The binder covered a mixed surface on an Activator of Hsp90 ATPase-like protein from the Bacteroidota/Chlorobiota group. A tyrosine-rich helix lay beside strands bearing nonpolar side chains, with several glutamates around them.

Target sequence: METLEFKIRIKASAEKIWSVLWDDETYKKWTGVFCEGSYTITDWNQGDKVHFMSPSGEGMYSIIETKVLNEYMAFKHLGEIKDFEELPINEETKKWSGAMETYRLIPDDEFIDLVAQIDTVEKYIDYYKEVFPKGLEVVKELSEAGE

The binder was a nanobody of 126 residues, starting as: EVQLVESGGGLVQPGGSLRLSCAASGFTFNNYADSWVRQAPGKGLEWIGRIFNGRITDYNPSLKSLVTISRDNSKNTLYLQMNSLRAEDTATYYCARSPAWLYLNILYYSSEFQYWGQGTTVTVSS

Modelled complex:
Amino acid sequence: METLEFKIRIKASAEKIWSVLWDDETYKKWTGVFCEGSYTITDWNQGDKVHFMSPSGEGMYSIIETKVLNEYMAFKHLGEIKDFEELPINEETKKWSGAMETYRLIPDDEFIDLVAQIDTVEKYIDYYKEVFPKGLEVVKELSEAGE
Amino acid sequence: EVQLVESGGGLVQPGGSLRLSCAASGFTFNNYADSWVRQAPGKGLEWIGRIFNGRITDYNPSLKSLVTISRDNSKNTLYLQMNSLRAEDTATYYCARSPAWLYLNILYYSSEFQYWGQGTTVTVSS
């Protein structure tokens, strides 16, 4: 398993970028590059469970391991969801269970550097190197709109 | 709308090679996988393989040494390269599209194909 890092510079407040990342409406827009109609089910508190869902009932269940408002979000991915139900961790799931996904907002003068990190397996590295930056460009566009 | 159009079929001698093309229009690559499927005369459908996002391929284990699936994103075209062709490879070859997406480390795809091409016929004969 390997950690990939993606960085984008955004001219907007940390509060605006945070809302774009995690509010339901904008979340669907930027994550739509990966899966149209993707959404979350969570109370958004540190230690809470998070379901990352497709509209057809596939997804992941995870824990919000760390949350620092307007600064840092860390998800620890646990297992697979199928037919809207959590599946037990099995031999295939064990290959990636515990994988981290993190987002950090770093101030730099009038800009914020958004740094995203994901743990993935070798098979998917090239896909994420292509597609993840497209998602971050959507975050930038939405964050800078109305600034 | 999605349209898939195969081409490149024809008569080829045993031991020869052939590359089939599938021109795609009206879709994005982010949420779909494209497959090659064949049907020999009097036989059922046989799945050959698929490609997701032009990069991630999966093959029918019995065929993987004989075929290569690739995609040219600039031309919106899917390819099937076949080598060392035999008489039993005589079939109608289809490209087909199904929904697919990648959740971090899990690739999901439907076994039900939403769209099919018209097919192109390959005949392997002396």

Numbering runs sequentially along each chain and follows no antibody scheme. Nothing was measured in a laboratory: every structure and outcome was computed.

At the start, the nanobody's CDR2 loop lay against the helix carrying target Tyr124 and Tyr127, while CDR3 reached from that helix across the strands. Each step mutated the best design so far, called the template, and was compared with it.

## Step 1: F52Y

Once F52Y was introduced, the predicted interaction remained about the same. In CDR2, both phenylalanine and tyrosine rested against target Tyr127, so the added hydroxyl apparently offered little. The template kept Phe52.

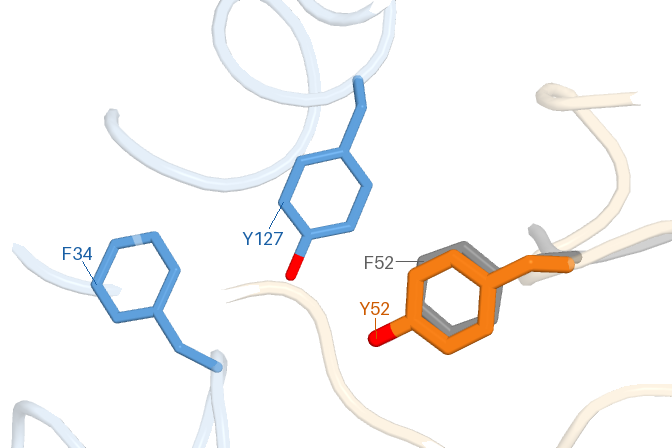
F52Y is shown near target Phe34 and Tyr127, with the old side chain gray, the new one orange and target residues blue. Dashes in these pictures mark polar contacts in a single prediction; the text follows the consensus of the predictions, so the two can differ.

## Step 2: Y108P

The Y108P variant was predicted to bind on a par with the template. In CDR3, Tyr108 had touched target Glu58 and hydrogen-bonded to Glu80 and the backbones of Gly59 and Ile81. Proline retained only the Glu58 contact, suggesting that those bonds brought little net benefit. The mutation was not kept.

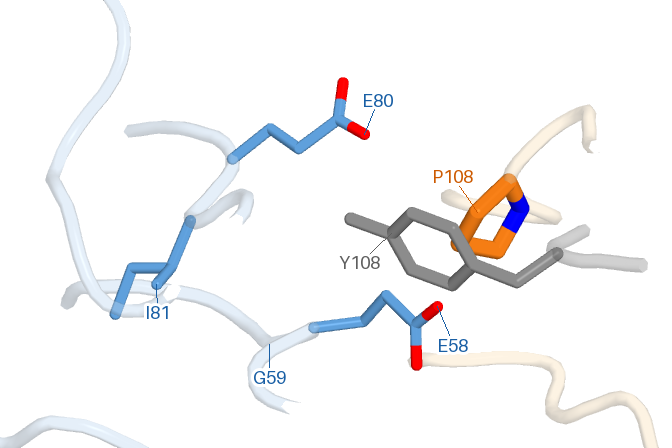
Y108P is shown with target Glu58, Gly59, Glu80 and Ile81.

## Step 3: N31Y/W101E/Y103Q/I106H

Next came N31Y/W101E/Y103Q/I106H, and the modelled result was a far looser binder, which was discarded. Asn31 in CDR1 had only grazed the target, but in CDR3, Trp101 had covered target Cys35, Ser54 and Glu58, Tyr103 had met target Phe52 and Met60, and Ile106 had met target Glu80 and Trp96. The variant could not be placed reliably. Making three largely nonpolar side chains polar plausibly hurt, though no mutation could be singled out.

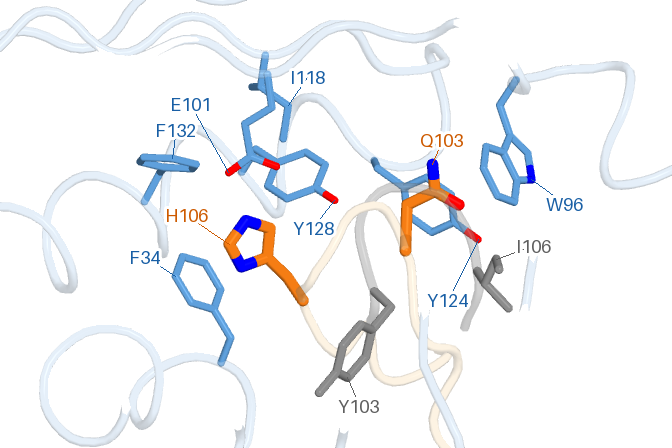
Y103Q and I106H are shown with target Phe34, Trp96, Glu101, Ile118, Tyr124, Tyr128 and Phe132.

## Step 4: N53Y/I56Y/L102R/Y103F

Following N53Y/I56Y/L102R/Y103F, the nanobody was predicted to bind far more weakly, and the template stood. In CDR2, Asn53 and Ile56 had touched target Tyr127 and Tyr124 respectively, while Leu102 in CDR3 had nestled among target Tyr124, Tyr127 and Tyr128. Forcing a charged arginine among those rings may have been costly, but no trustworthy structure emerged, and the other mutations could have contributed.

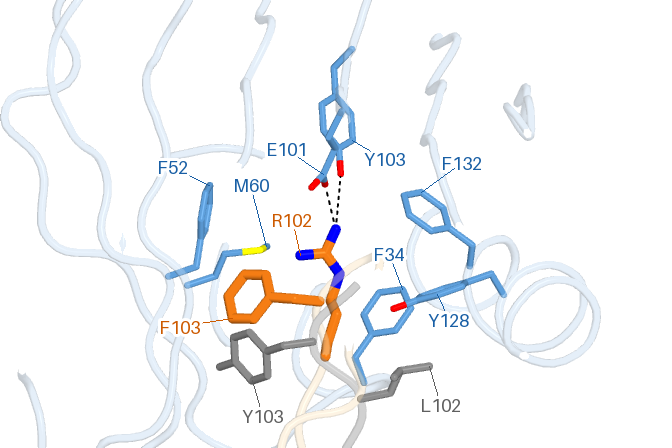
Y103F and L102R are shown with the target's Phe34, Phe52, Met60, Glu101, Tyr103, Tyr128 and Phe132.

## Step 5: I106L

Once I106L was introduced, the computed interaction strengthened. Leucine kept isoleucine's contacts with target Glu80 and Trp96 and also reached Met60, perhaps because it branches farther from the backbone. Nearby, binder Leu107 gained contact with target Tyr124, and binder Tyr108 traded a hydrogen bond with target Gly59 for one with Glu58. This design became the template.

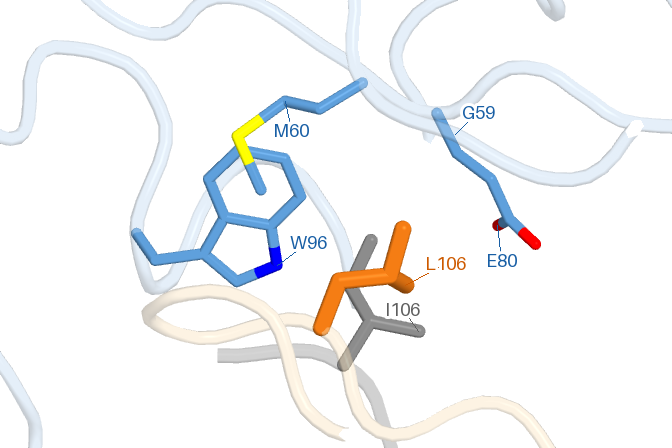
I106L is shown with target Gly59, Met60, Glu80 and Trp96.

## Step 6: N53L

For N53L, the prediction was a looser binder than the template. Both side chains lay against target Tyr127, so the contacts did not explain the loss. Asn53 stayed in CDR2.

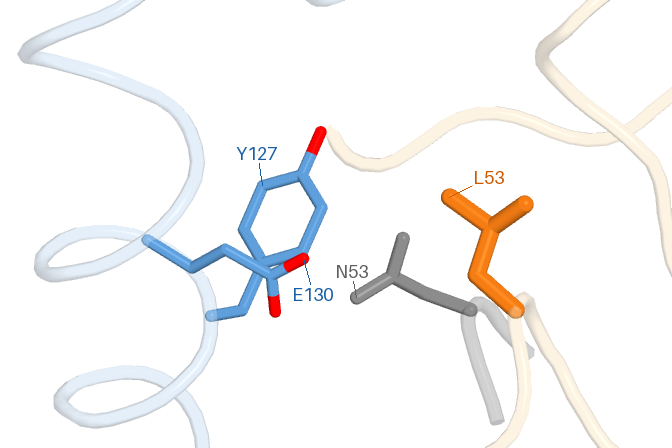
N53L is shown with target Tyr127 and Glu130.

## Step 7: Y103F

Here it was Y103F that was evaluated, and the binder was predicted to be about as tight as the template. Binder Tyr103 had touched target Phe52, whereas phenylalanine also met Cys35, Ser38, Met53, Ser54, Gly59 and Met60. Binder Trp101 and Tyr108, however, lost interactions with target Glu58, possibly offsetting the wider contact. Tyrosine was retained.

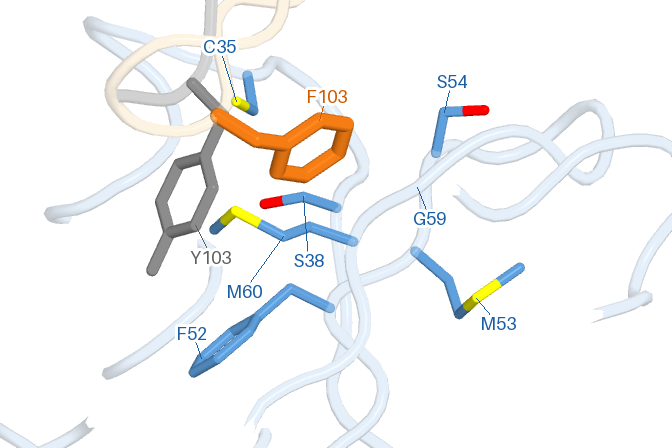
Y103F is shown with target Cys35, Ser38, Phe52, Met53, Ser54, Gly59 and Met60.

## Step 8: R55I/W101Y/Y103I/L106I

Following R55I/W101Y/Y103I/L106I, modelled binding was about as strong as before. In CDR2, Ile55 replaced arginine's salt bridge to target Glu130 with packing along the helix. Binder Tyr101 hydrogen-bonded to target Ser54 and Glu58, binder Ile103 shifted from target Phe52 to Glu58 and Gly59, and binder Ile106 lost target Met60. Gains and losses may have cancelled, and none of the mutations was carried forward.

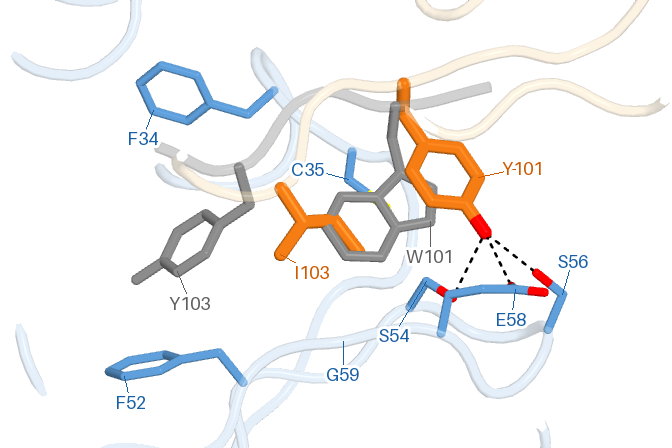
Y103I and W101Y are shown with target Phe34, Cys35, Phe52, Ser54, Ser56, Glu58 and Gly59.

## Step 9: R55V/L102I/L104I/Y108R

Once R55V/L102I/L104I/Y108R was introduced, the predicted interaction strengthened. Binder Val55 gave up the salt bridge to target Glu130 but reached Tyr127. In CDR3, Ile102 added target Cys35 to its tyrosine contacts, while Ile104 lost target Met60 but kept its backbone hydrogen bond to target Tyr128.

Binder Arg108 formed salt bridges with target Glu80 and Glu92, bringing positive charge to an acidic patch, and Asn30 in CDR1 gained hydrogen bonds to the target backbone. Credit belonged to the set as a whole, which entered the template.

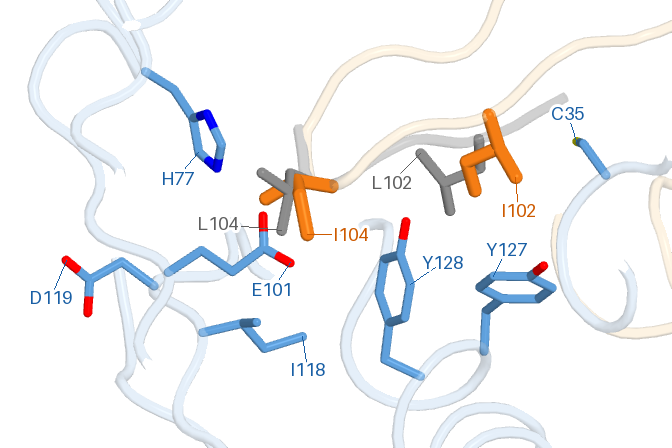
L104I and L102I are shown with target Cys35, His77, Glu101, Ile118, Asp119, Tyr127 and Tyr128.

## Step 10: N53L

On this template, N53L gave a far looser binder in the prediction. Leucine still touched target Tyr127, but binder Phe52 lost that ring, binder Val55 lost target Asp126, and binder Asn30 lost its packing against target Val33. Together with step 6, this suggested that asparagine helped shape CDR2, and it was retained.

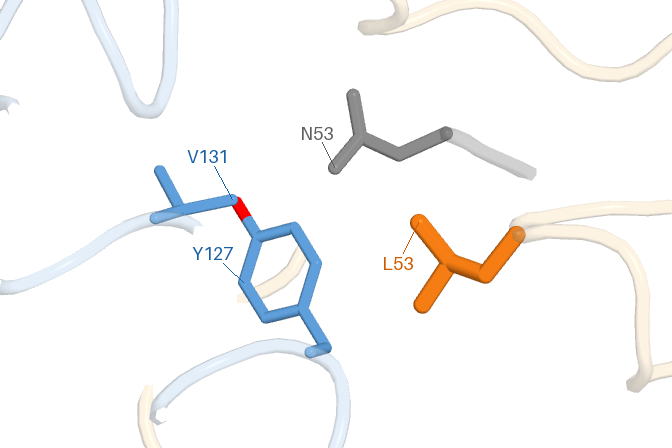
N53L is shown with target Tyr127 and Val131.

## Step 11: V55I

The next mutation evaluated was V55I, and the computed result was a tighter binder. Valine had touched target Asp126 and Tyr127, and isoleucine extended to Glu130 as well. Its extra carbon probably covered the helix more fully. Ile55 joined the template.

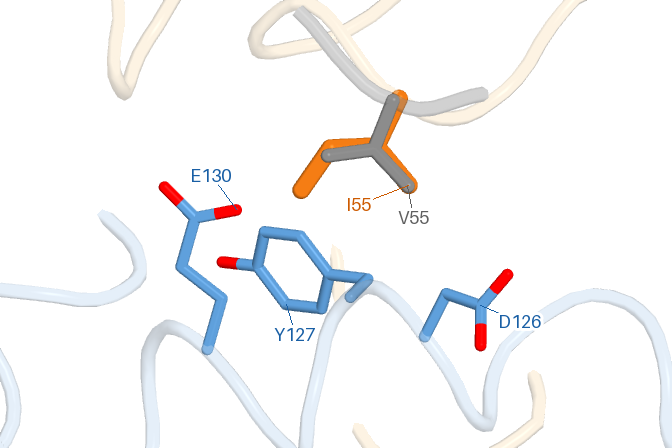
V55I is shown with target Asp126, Tyr127 and Glu130.

## Step 12: L106A

Following L106A, the nanobody was expected to bind far more weakly. Leucine had pressed against target Glu80 and Trp96, whereas alanine only brushed Glu80 and Tyr124. Binder Ile102 and Tyr103 also lost target Tyr128 and Phe52 respectively, so bulk here seemed to help seat CDR3. Leu106 stayed.

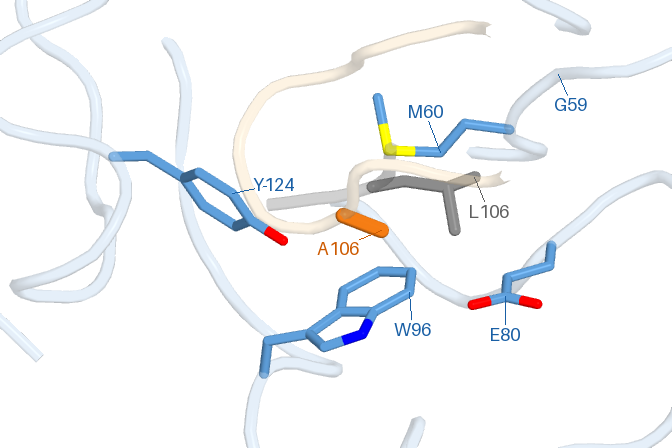
L106A is shown with target Gly59, Met60, Glu80, Trp96 and Tyr124.

## Step 13: N31Y/I55W/W101S/I104M

Once N31Y/I55W/W101S/I104M was introduced, the modelled interaction weakened sharply, and the variant was dropped. Binder Asn31 had by now been hydrogen-bonding to the backbone of target Glu36. The mutations replaced that amide, enlarged the side chain lying along the helix, removed the ring covering target Cys35 and put a flexible chain beside target Glu101. Without a dependable structure, their effects could not be separated.

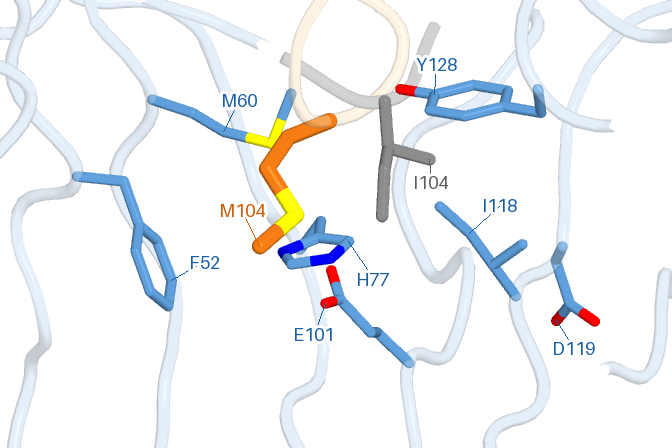
I104M is shown with target Phe52, Met60, His77, Glu101, Ile118, Asp119 and Tyr128.

## Step 14: I102L

The I102L variant was predicted to be looser than the template. Leucine kept the contacts with target Tyr124, Tyr127 and Tyr128 but lost Cys35, and binder Ile104 and Asn105 lost some packing despite gaining hydrogen bonds to target Thr120. This reversal isolated one mutation from step 9 and suggested that isoleucine's shape fitted better. Ile102 was kept.

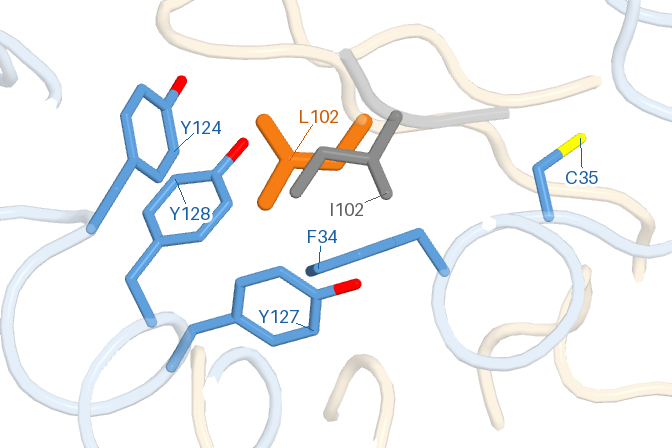
I102L is shown with target Phe34, Cys35, Tyr124, Tyr127 and Tyr128.

## Step 15: N105Y

It was then N105Y that was evaluated, and the predicted binder was far looser. In CDR3, Asn105 had fitted among target Trp96, Thr120, Val121 and Tyr124, hydrogen-bonding to the backbones of Asp119 and Val121. The variant's placement was uncertain, but a bulky ring probably could neither fit there nor reproduce the amide's bonds. The template was unchanged.

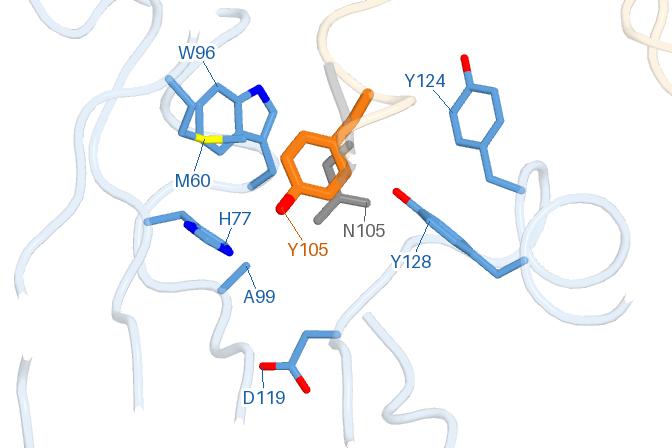
N105Y is shown with target Met60, His77, Trp96, Ala99, Asp119, Tyr124 and Tyr128.

## What the predictions favored

The best design came from step 11 and carried R55I/L102I/L104I/I106L/Y108R: EVQLVESGGGLVQPGGSLRLSCAASGFTFNNYADSWVRQAPGKGLEWIGRIFNGIITDYNPSLKSLVTISRDNSKNTLYLQMNSLRAEDTATYYCARSPAWIYINLLRYSSEFQYWGQGTTVTVSS

It was predicted to bind far better than the starting nanobody, with moderate confidence in its modelled interface.

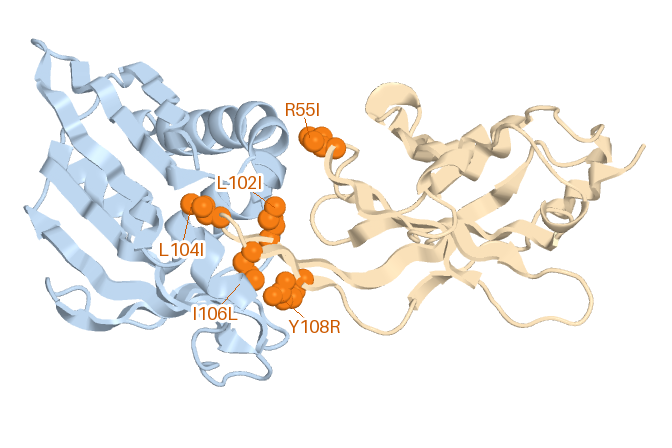
The final complex is shown with the target pale blue, the binder pale orange and side chains that differ from the start as orange spheres.

CDR3 carried most of the interface, and the predictions favored nonpolar side chains of particular shapes there: isoleucine at binder position 102, between target Cys35 and the helix tyrosines, and leucine at 106, against target Trp96 and Glu80. Binder position 105 favored asparagine, whose small amide bonded to the target backbone. Binder Ile104 and Arg108, the latter facing two target glutamates, belonged to a successful set but were never tested alone. Binder position 103 accepted either tyrosine or phenylalanine, and 101 was aromatic in every design that held its ground.

In CDR2, the predictions favored isoleucine over valine at 55, asparagine at 53, and either phenylalanine or tyrosine at 52, all against target Tyr127. They argued against shrinking binder position 106 to alanine, placing tyrosine at 105 or leucine at 53, and, less specifically, against combinations that put polar or charged side chains into the nonpolar contacts of CDR3.